Substitutions in a nanobody designed against holo-[acyl-carrier-protein] synthase

The target was holo-[acyl-carrier-protein] synthase from Treponema pallidum subsp. pallidum.

Target sequence: MIIGVGIDIVEIERFVSWTHNVRLLRRFFHQEEIVDFFKNHMRAQFLATRFAAKEAFGKALGTGLRNMELRNIRVCQNGWGKPRLEVYGAAQAMLAATGGTHIQVSLTHEREVASAIVIIEGEPL

Starting nanobody, numbered sequentially along the chain: QVQLQESGGGLVQPGGSLRLSCAASGLISRNNLMSWYRQAPGKERELVATTMSGETVIQYADSVKGRFTISRDNAKNTVSLQMNSLKPEDTAVYYCNLDDSNNNGPVDYWGQGTQVTVSS

Predicted structure:
């Protein structure tokens, strides 16, 4: 059962200055996302798509990202490159509070914008 | 759990050199960030240098660029900071930081700090 759906769009330009600011990276990204970012040539769209996914997750919950650290929402990829979300801490607790058990995510970007959609599945409480 | 131990601090004259070392013990994931921070009395803690797993340097503070070199030995889980051409404004407590993750998500570990004093 779909519990929630969220979509977010961000401008990639917003993240250009973030590419050289480790304090901002550590504030908003899981350390595995930061390592992957550096291994993938420090592209601003990499940050933009992951940030959009975190915002979309907050929208899918219906609460936004209040009382959550965005580092606790991690975009991962499997061997086929399909993205998935892992959530920890307060983000995990909030997911469980909605009755959510599974998270679907899709990411995309164009020249100037990045977008993400998140679907939370489970049984509503 | 993970413990960080800094060493190599001390008193040095302006223009001198010191090498700081930080040894990490415990379970550490393969992908992590290790950094040096410093805090002078009455000031906020500031980033000095950071590197990721491997020896690739990611960032230096502008005030230390060209004078300080961060390096890492992944086999020994040790990060070092070579500090050359030291100035009185480099006087601070220097902290080692490990930005890692565990089953509960991202986690920061901090050492207890080592004092560096640059004085005539």
């Amino acid at each position: 059962m779909i519990i929630g759906v969220g979509i977010d769009i961000v401008e990639i330009e917003r993240f250009v200055s973030w590419t050289h600011n480790v304090r901002l990276l550590r504030r908003f990204f899981h350390q595995e996302e930061i390592v992957d970012f550096f291994k993938n040539h420090m592209r601003a769209q990499f940050l933009a798509t992951r940030f959009a996914a975190k915002e979309a997750f907050g929208k899918a919950l219906g609460t936004g990202l209040r009382n959550m650290e965005l580092r606790n929402i991690r975009v991962c990829q499997n061997g086929w490159g399909k993205p998935r979300l892992e959530v920890y801490g307060a983000a995990q607790a909030m997911l469980a509070a909605t009755g959510g058990t599974h998270i679907q995510v899709s990411l995309t970007h164009e020249r100037e914008v990045a977008s993400a959609i998140v679907i939370i599945e489970g049984e509503p409480l | 759990q993970v413990q960080l131990q800094e060493s190599g601090g001390g008193l040095v004259q302006p223009g001198g050199s010191l090498r700081l070392s930080c040894a990490a013990s415990g379970l550490i994931s393969r992908n992590n960030l290790m950094s040096w921070y410093r805090q002078a009395p009455g000031k906020e803690r500031e980033l000095v240098a950071t590197t990721m797993s491997g020896e690739t340097v990611i960032q230096y503070a502008d005030s230390v660029k060209g004078r300080f070199t961060i390096s890492r030995d992944n086999a020994k889980n040790t990060v070092s900071l070579q500090m050359n051409s030291l100035k009185p404004e480099d006087t601070a407590v220097y902290y080692c930081n490990l930005d890692d993750s565990n089953n509960n998500g991202p986690v920061d570990y901090w050492g207890q700090g080592t004092q560096v004093t640059v004085s005539s």

All structures and outcomes here are computed predictions, and none has been tested by experiment.

The first mutant carried N31→S in the binder's CDR1 loop. N31 had hydrogen-bonded to target E32, made a backbone hydrogen bond to Q31, and rested against E32 and V35. The N31→S variant showed far poorer predicted binding, so the starting design remained the current lead. The mutant could not be placed reliably on the target. Serine is shorter than asparagine and lacks its amide, so it may have been unable to reach target E32 and V35.

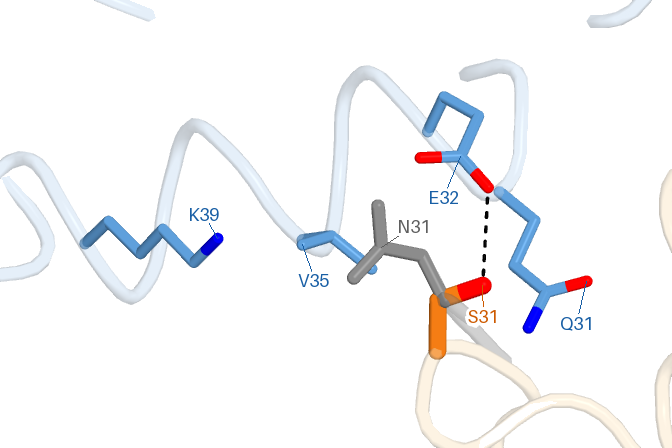
Binder N31→S, with the old side chain in gray, the new one in orange, and target Q31, E32, V35 and K39 in blue. The close-ups each come from a single predicted structure, whose polar contacts are dashed; the text follows the consensus of the predictions, so the two can differ.

Next came G54→D in CDR2, where the glycine had made no consistent contact with the target. When the binder took on G54→D, its predicted engagement with the target was greatly enhanced, and this mutant became the current lead. D54 only grazed target K39, but binder R45 gained a backbone hydrogen bond to target R23, and binder I58 settled against target V22. A negative charge near the lysine may have helped, or replacing a flexible glycine may have steadied the loop.

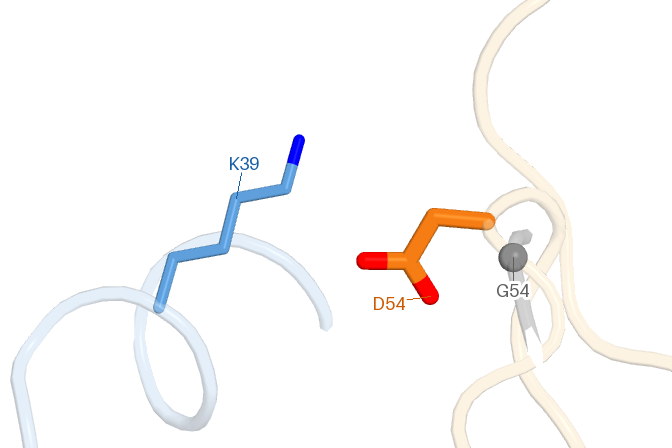
Binder G54→D, shown with target K39.

The substitution I58→L altered a CDR2 residue that lay against target V22 and F38. Predicted binding stayed about where it was, and the substitution was not kept. Leucine still touched target F38, though no longer V22. The two isomers have the same size and similar hydrophobicity, which probably let either serve on this nonpolar patch.

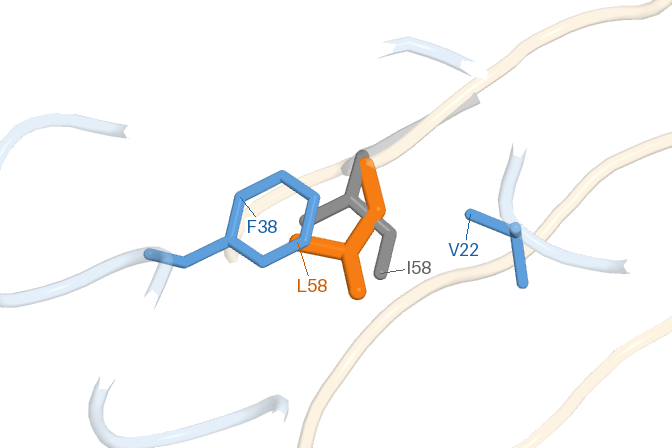
Binder I58→L, shown with target V22 and F38.

In CDR1, L33→K replaced a leucine that sat against target R26 and I34. Following L33→K, the binder was predicted to bind much more weakly, and the current lead was unchanged. No dependable arrangement of the complex emerged. Lysine would bring a positive charge next to the target's arginine and hydrophobic isoleucine, so repulsion and the cost of burying a charge were both plausible causes.

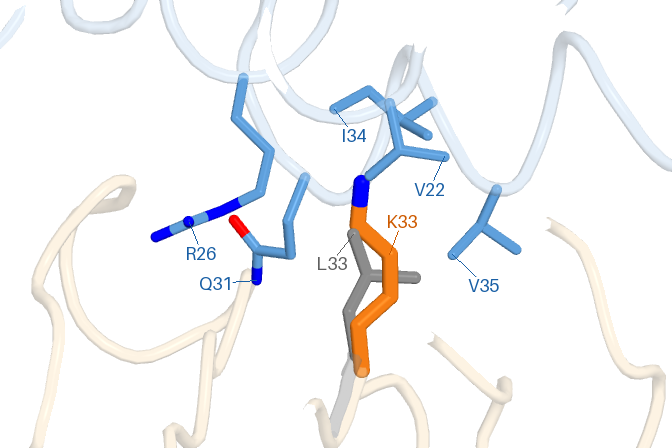
Binder L33→K, laid onto the earlier design's pose, with target V22, R26, Q31, I34 and V35.

Another mutant, L33→Q, put an uncharged amide in place of the same leucine beside target R26 and I34. With L33→Q, the binder was expected to hold the target far less firmly, so leucine stayed. Again the binding geometry was too uncertain to read contacts from. Since glutamine is neutral, charge alone could not explain both results at this position. More likely, the site needed leucine's compact hydrophobic side chain.

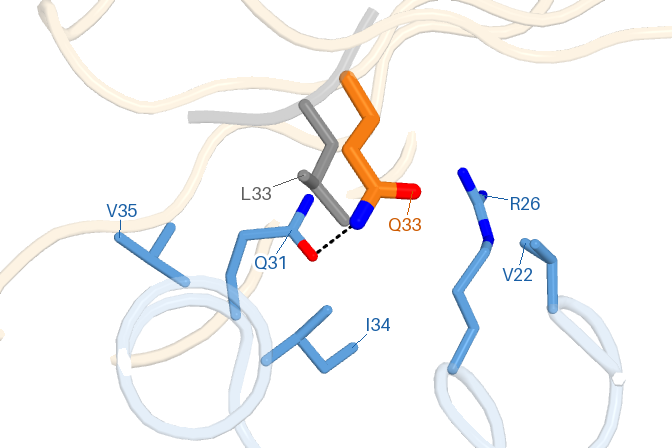
Binder L33→Q, shown with target V22, R26, Q31, I34 and V35.

In CDR3, P106→A replaced a proline that touched target H30, R71, N72 and Y88. In sum, the prediction was a roughly neutral change, and the current lead kept its proline. Alanine stayed against target R71 and made a backbone hydrogen bond to N72, while binder D99 lost contact with target Q31. Unlike proline, alanine has a backbone NH available for bonding, and the new hydrogen bond may have offset the reduced packing.

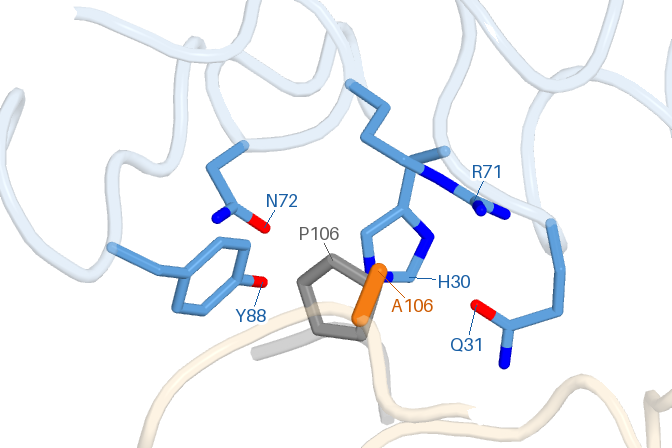
Binder P106→A, shown with target H30, Q31, R71, N72 and Y88.

The substitution E55→G removed a CDR2 side chain that had no lasting contact with the target. The E55→G variant showed better predicted binding and became the current lead, carrying G54→D with it. Glycine made no lasting contact either, but binder Y37 now touched target R23, and binder Q59 hydrogen-bonded to the backbone of target H20. The effect was presumably indirect. Glycine may have let the loop adjust, or losing the glutamate may have eased repulsion from the binder's neighboring D54.

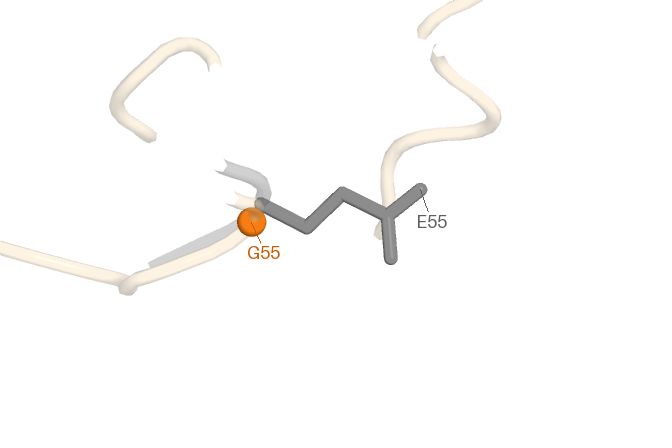
Binder E55→G, with no target residue near enough to be drawn.

The next mutant, P106→R, returned to the CDR3 proline lying against target H30, R71, N72 and Y88. Once the binder took on P106→R, its computed engagement was severely impaired, and the mutant was set aside. It had no trustworthy position on the target. Because alanine had been tolerated here, loss of the proline ring was an unlikely explanation. A long, positively charged side chain beside target R71 was the likelier problem.

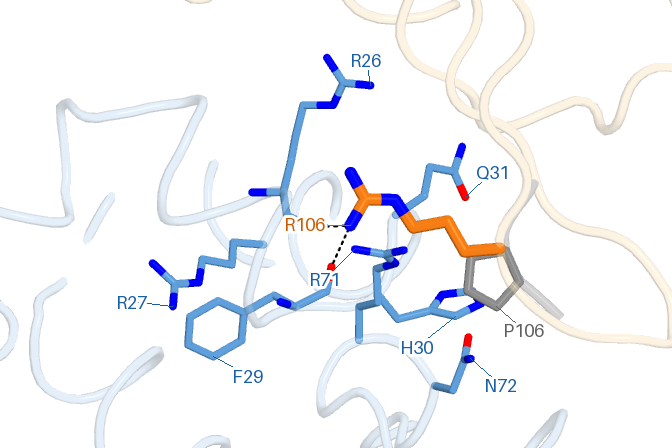
Binder P106→R, shown with target residues including R26, H30, R71 and N72.

Also in CDR3, N103→V changed an asparagine that only brushed target Y88. Predicted binding essentially stayed put, and N103 was retained. Valine brushed the same tyrosine just as lightly. This position seemed to lie at the rim of the interface, where exchanging a polar side chain for a nonpolar one had little to act on.

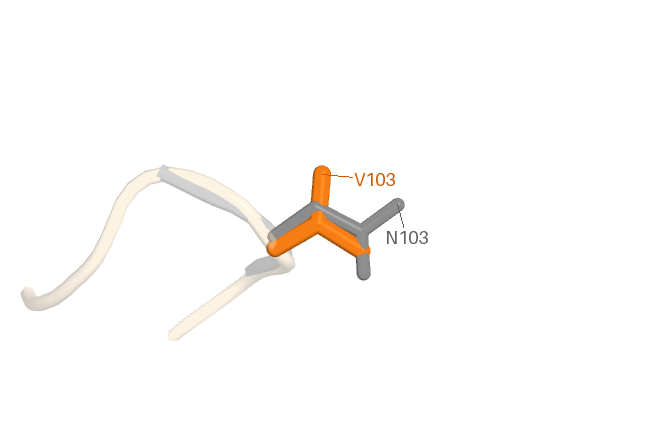
Binder N103→V, with no target residue close enough to appear.

The substitution M52→N replaced a CDR2 methionine that stretched across target V35, F38 and K39. Following M52→N, the modelled binder bound far more weakly, so the methionine was kept. The complex could not be predicted with confidence. Methionine's flexible, nonpolar chain can mold itself to a valine, an aromatic ring and the hydrocarbon stem of a lysine. The shorter, polar asparagine probably could not cover that face of the target helix.

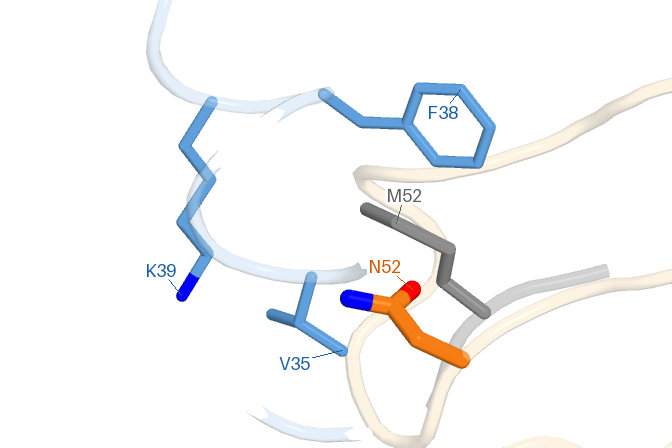
Binder M52→N, shown with target V35, F38 and K39.

In CDR3, D99→E lengthened an acidic residue that formed salt bridges with target R26 and R71 and leaned on R26 and Q31. With D99→E, the binder was predicted to hold the target much less firmly, and the current lead stood. Glutamate nevertheless kept all of those interactions, so its own contacts did not explain the result. Elsewhere, binder Y37 and L47 both lost touch with target R23. Perhaps fitting the extra methylene into the same salt bridges nudged the nanobody's framework away.

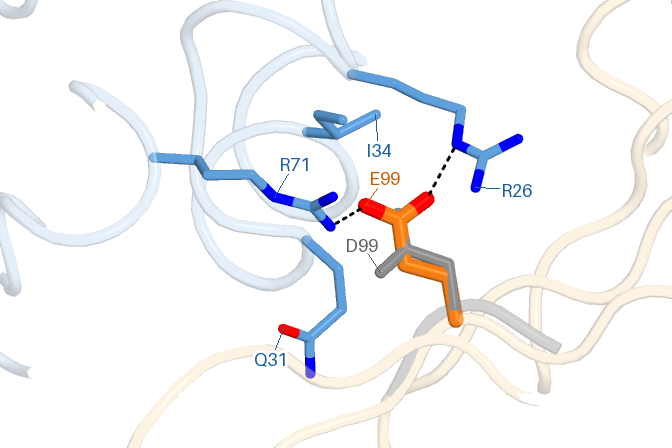
Binder D99→E, shown with target R26, Q31, I34 and R71.

One mutant combined I58→L in CDR2 with D100→T and P106→V in CDR3. I58 had rested on target V22 and F38, D100 had skimmed target Q31, and P106 had touched target H30, R71, N72 and Y88. Taken together, the substitutions were a predicted improvement, and all three passed into the current lead. L58 and T100 had the same partners as before, while V106 lay against target H30 and R71 and made a backbone hydrogen bond to N72. Binder L33 gained contact with target R26, whereas binder Y37 parted from target R23 and binder D99 from target Q31. Valine may have offered the hydrogen bond seen with alanine plus more packing. However, no single substitution could be credited, and I58→L alone had been neutral in an earlier lead.

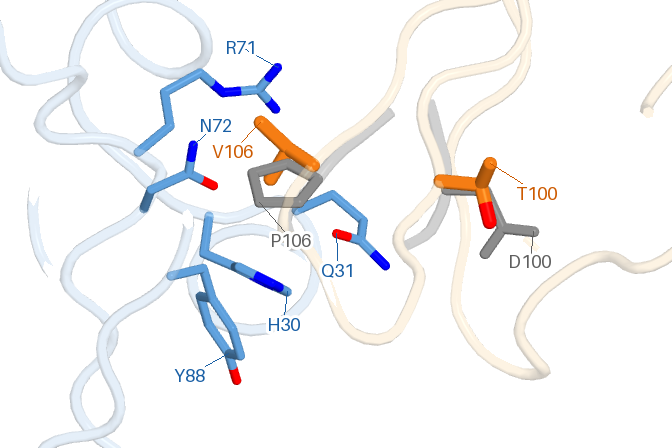
Binder P106→V and D100→T, shown with target H30, Q31, R71, N72 and Y88.

The substitution L58→Y then put an aromatic ring where the binder's leucine met target V22 and F38. The L58→Y variant showed much poorer computed binding and was dropped. Tyrosine hydrogen-bonded to the backbone of target T19 and touched V22, L25, F38 and M42, and binder L47 also reached target V22. Yet binder L33 lost contact with target R26, binder T50 with target V22, and binder M52 with target K39. The bulky ring probably won its contacts by displacing other parts of the interface.

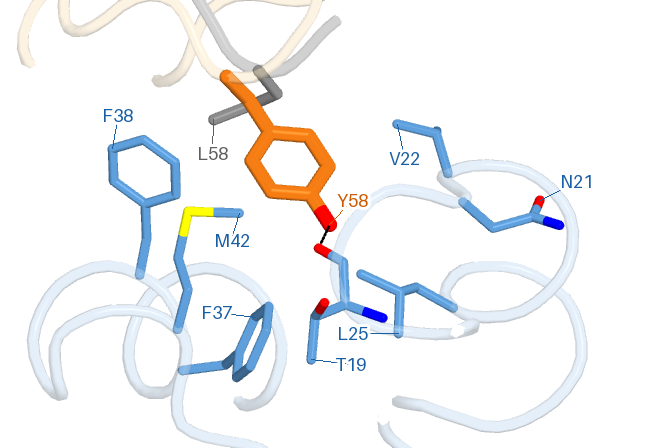
Binder L58→Y, shown with target residues including T19, V22, L25, F38 and M42.

Another mutant combined N97→D, D99→T and G105→P, all in CDR3. N97 had hydrogen-bonded to target R26, D99 had lain against that arginine and formed salt bridges with it and target R71, and G105 had grazed target N72 and Y88. When the binder took on this set, its predicted engagement was impaired, and none of the three was kept. D97 formed a salt bridge with target R26, T99 hydrogen-bonded to it, and P105 lightly touched target N72, Y88 and G89. Binder D108 gained a salt bridge with target R71. The rearranged charges may not have made up for the loss of D99, or proline may have strained the loop, but these effects could not be separated.

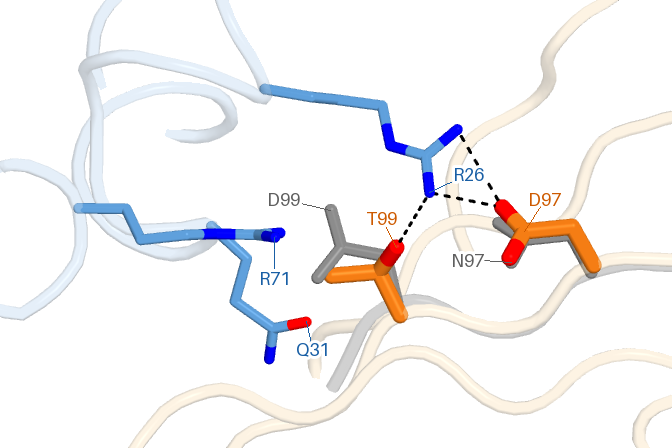
Binder D99→T and N97→D, shown with target R26, Q31 and R71.

The substitution L33→K was tried again in the current lead, where the CDR1 leucine sat against target R26 and I34. Predicted binding went down sharply, and leucine was retained. As before, the mutant had no reliable placement on the target. The intervening changes in CDR2 and CDR3 had apparently not relaxed the need for a hydrophobic residue here.

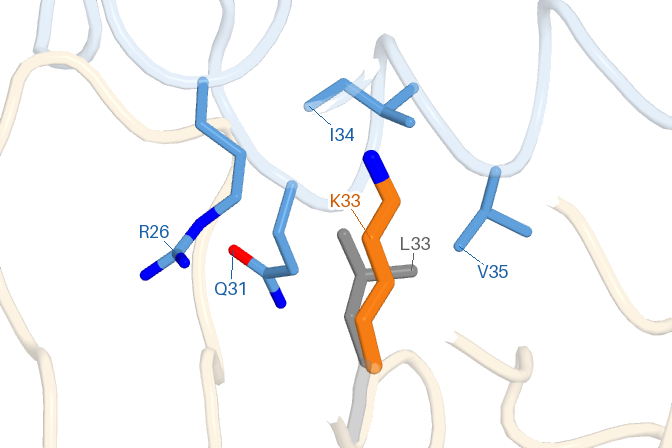
Binder L33→K, overlaid on the earlier design's pose, with target R26, Q31, I34 and V35.

The best design overall carried G54→D, E55→G, I58→L, D100→T and P106→V. It was predicted to bind far better than the starting nanobody, and its interface was modelled with confidence.

Final sequence: QVQLQESGGGLVQPGGSLRLSCAASGLISRNNLMSWYRQAPGKERELVATTMSDGTVLQYADSVKGRFTISRDNAKNTVSLQMNSLKPEDTAVYYCNLDTSNNNGVVDYWGQGTQVTVSS

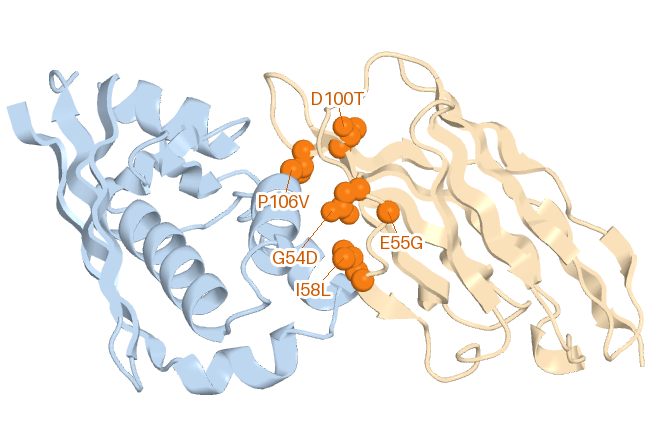
The whole final complex, with the target in pale blue, the binder in pale orange, and side chains that differ from the start as orange spheres.

Against this target, the predictions favored a binder that covered the helical surface at V22, I34, V35 and F38 with medium-sized hydrophobic side chains: leucine at binder position 33, methionine at 52, and leucine or isoleucine at 58. Beside that patch, they favored surrounding target R26 with the acids of binder D99 and D108 and hydrogen bonds from binder Y37 and N97, with D99 also reaching target R71. Of that group, only D99 was varied alone. Asparagine was preferred at binder position 31, facing target Q31 and E32.

The predicted gains came with changes in and around this core that left its chemistry intact: aspartate at binder position 54, glycine at 55, and the combination of L58, T100 and V106. Binder position 106 accepted compact nonpolar residues, and 103 took asparagine or valine about equally. The predictions argued against polar or charged residues at 33, a short polar residue at 52, serine at 31, a bulky ring at 58, a longer acid at 99, and a large positive side chain at 106 beside the target's arginines.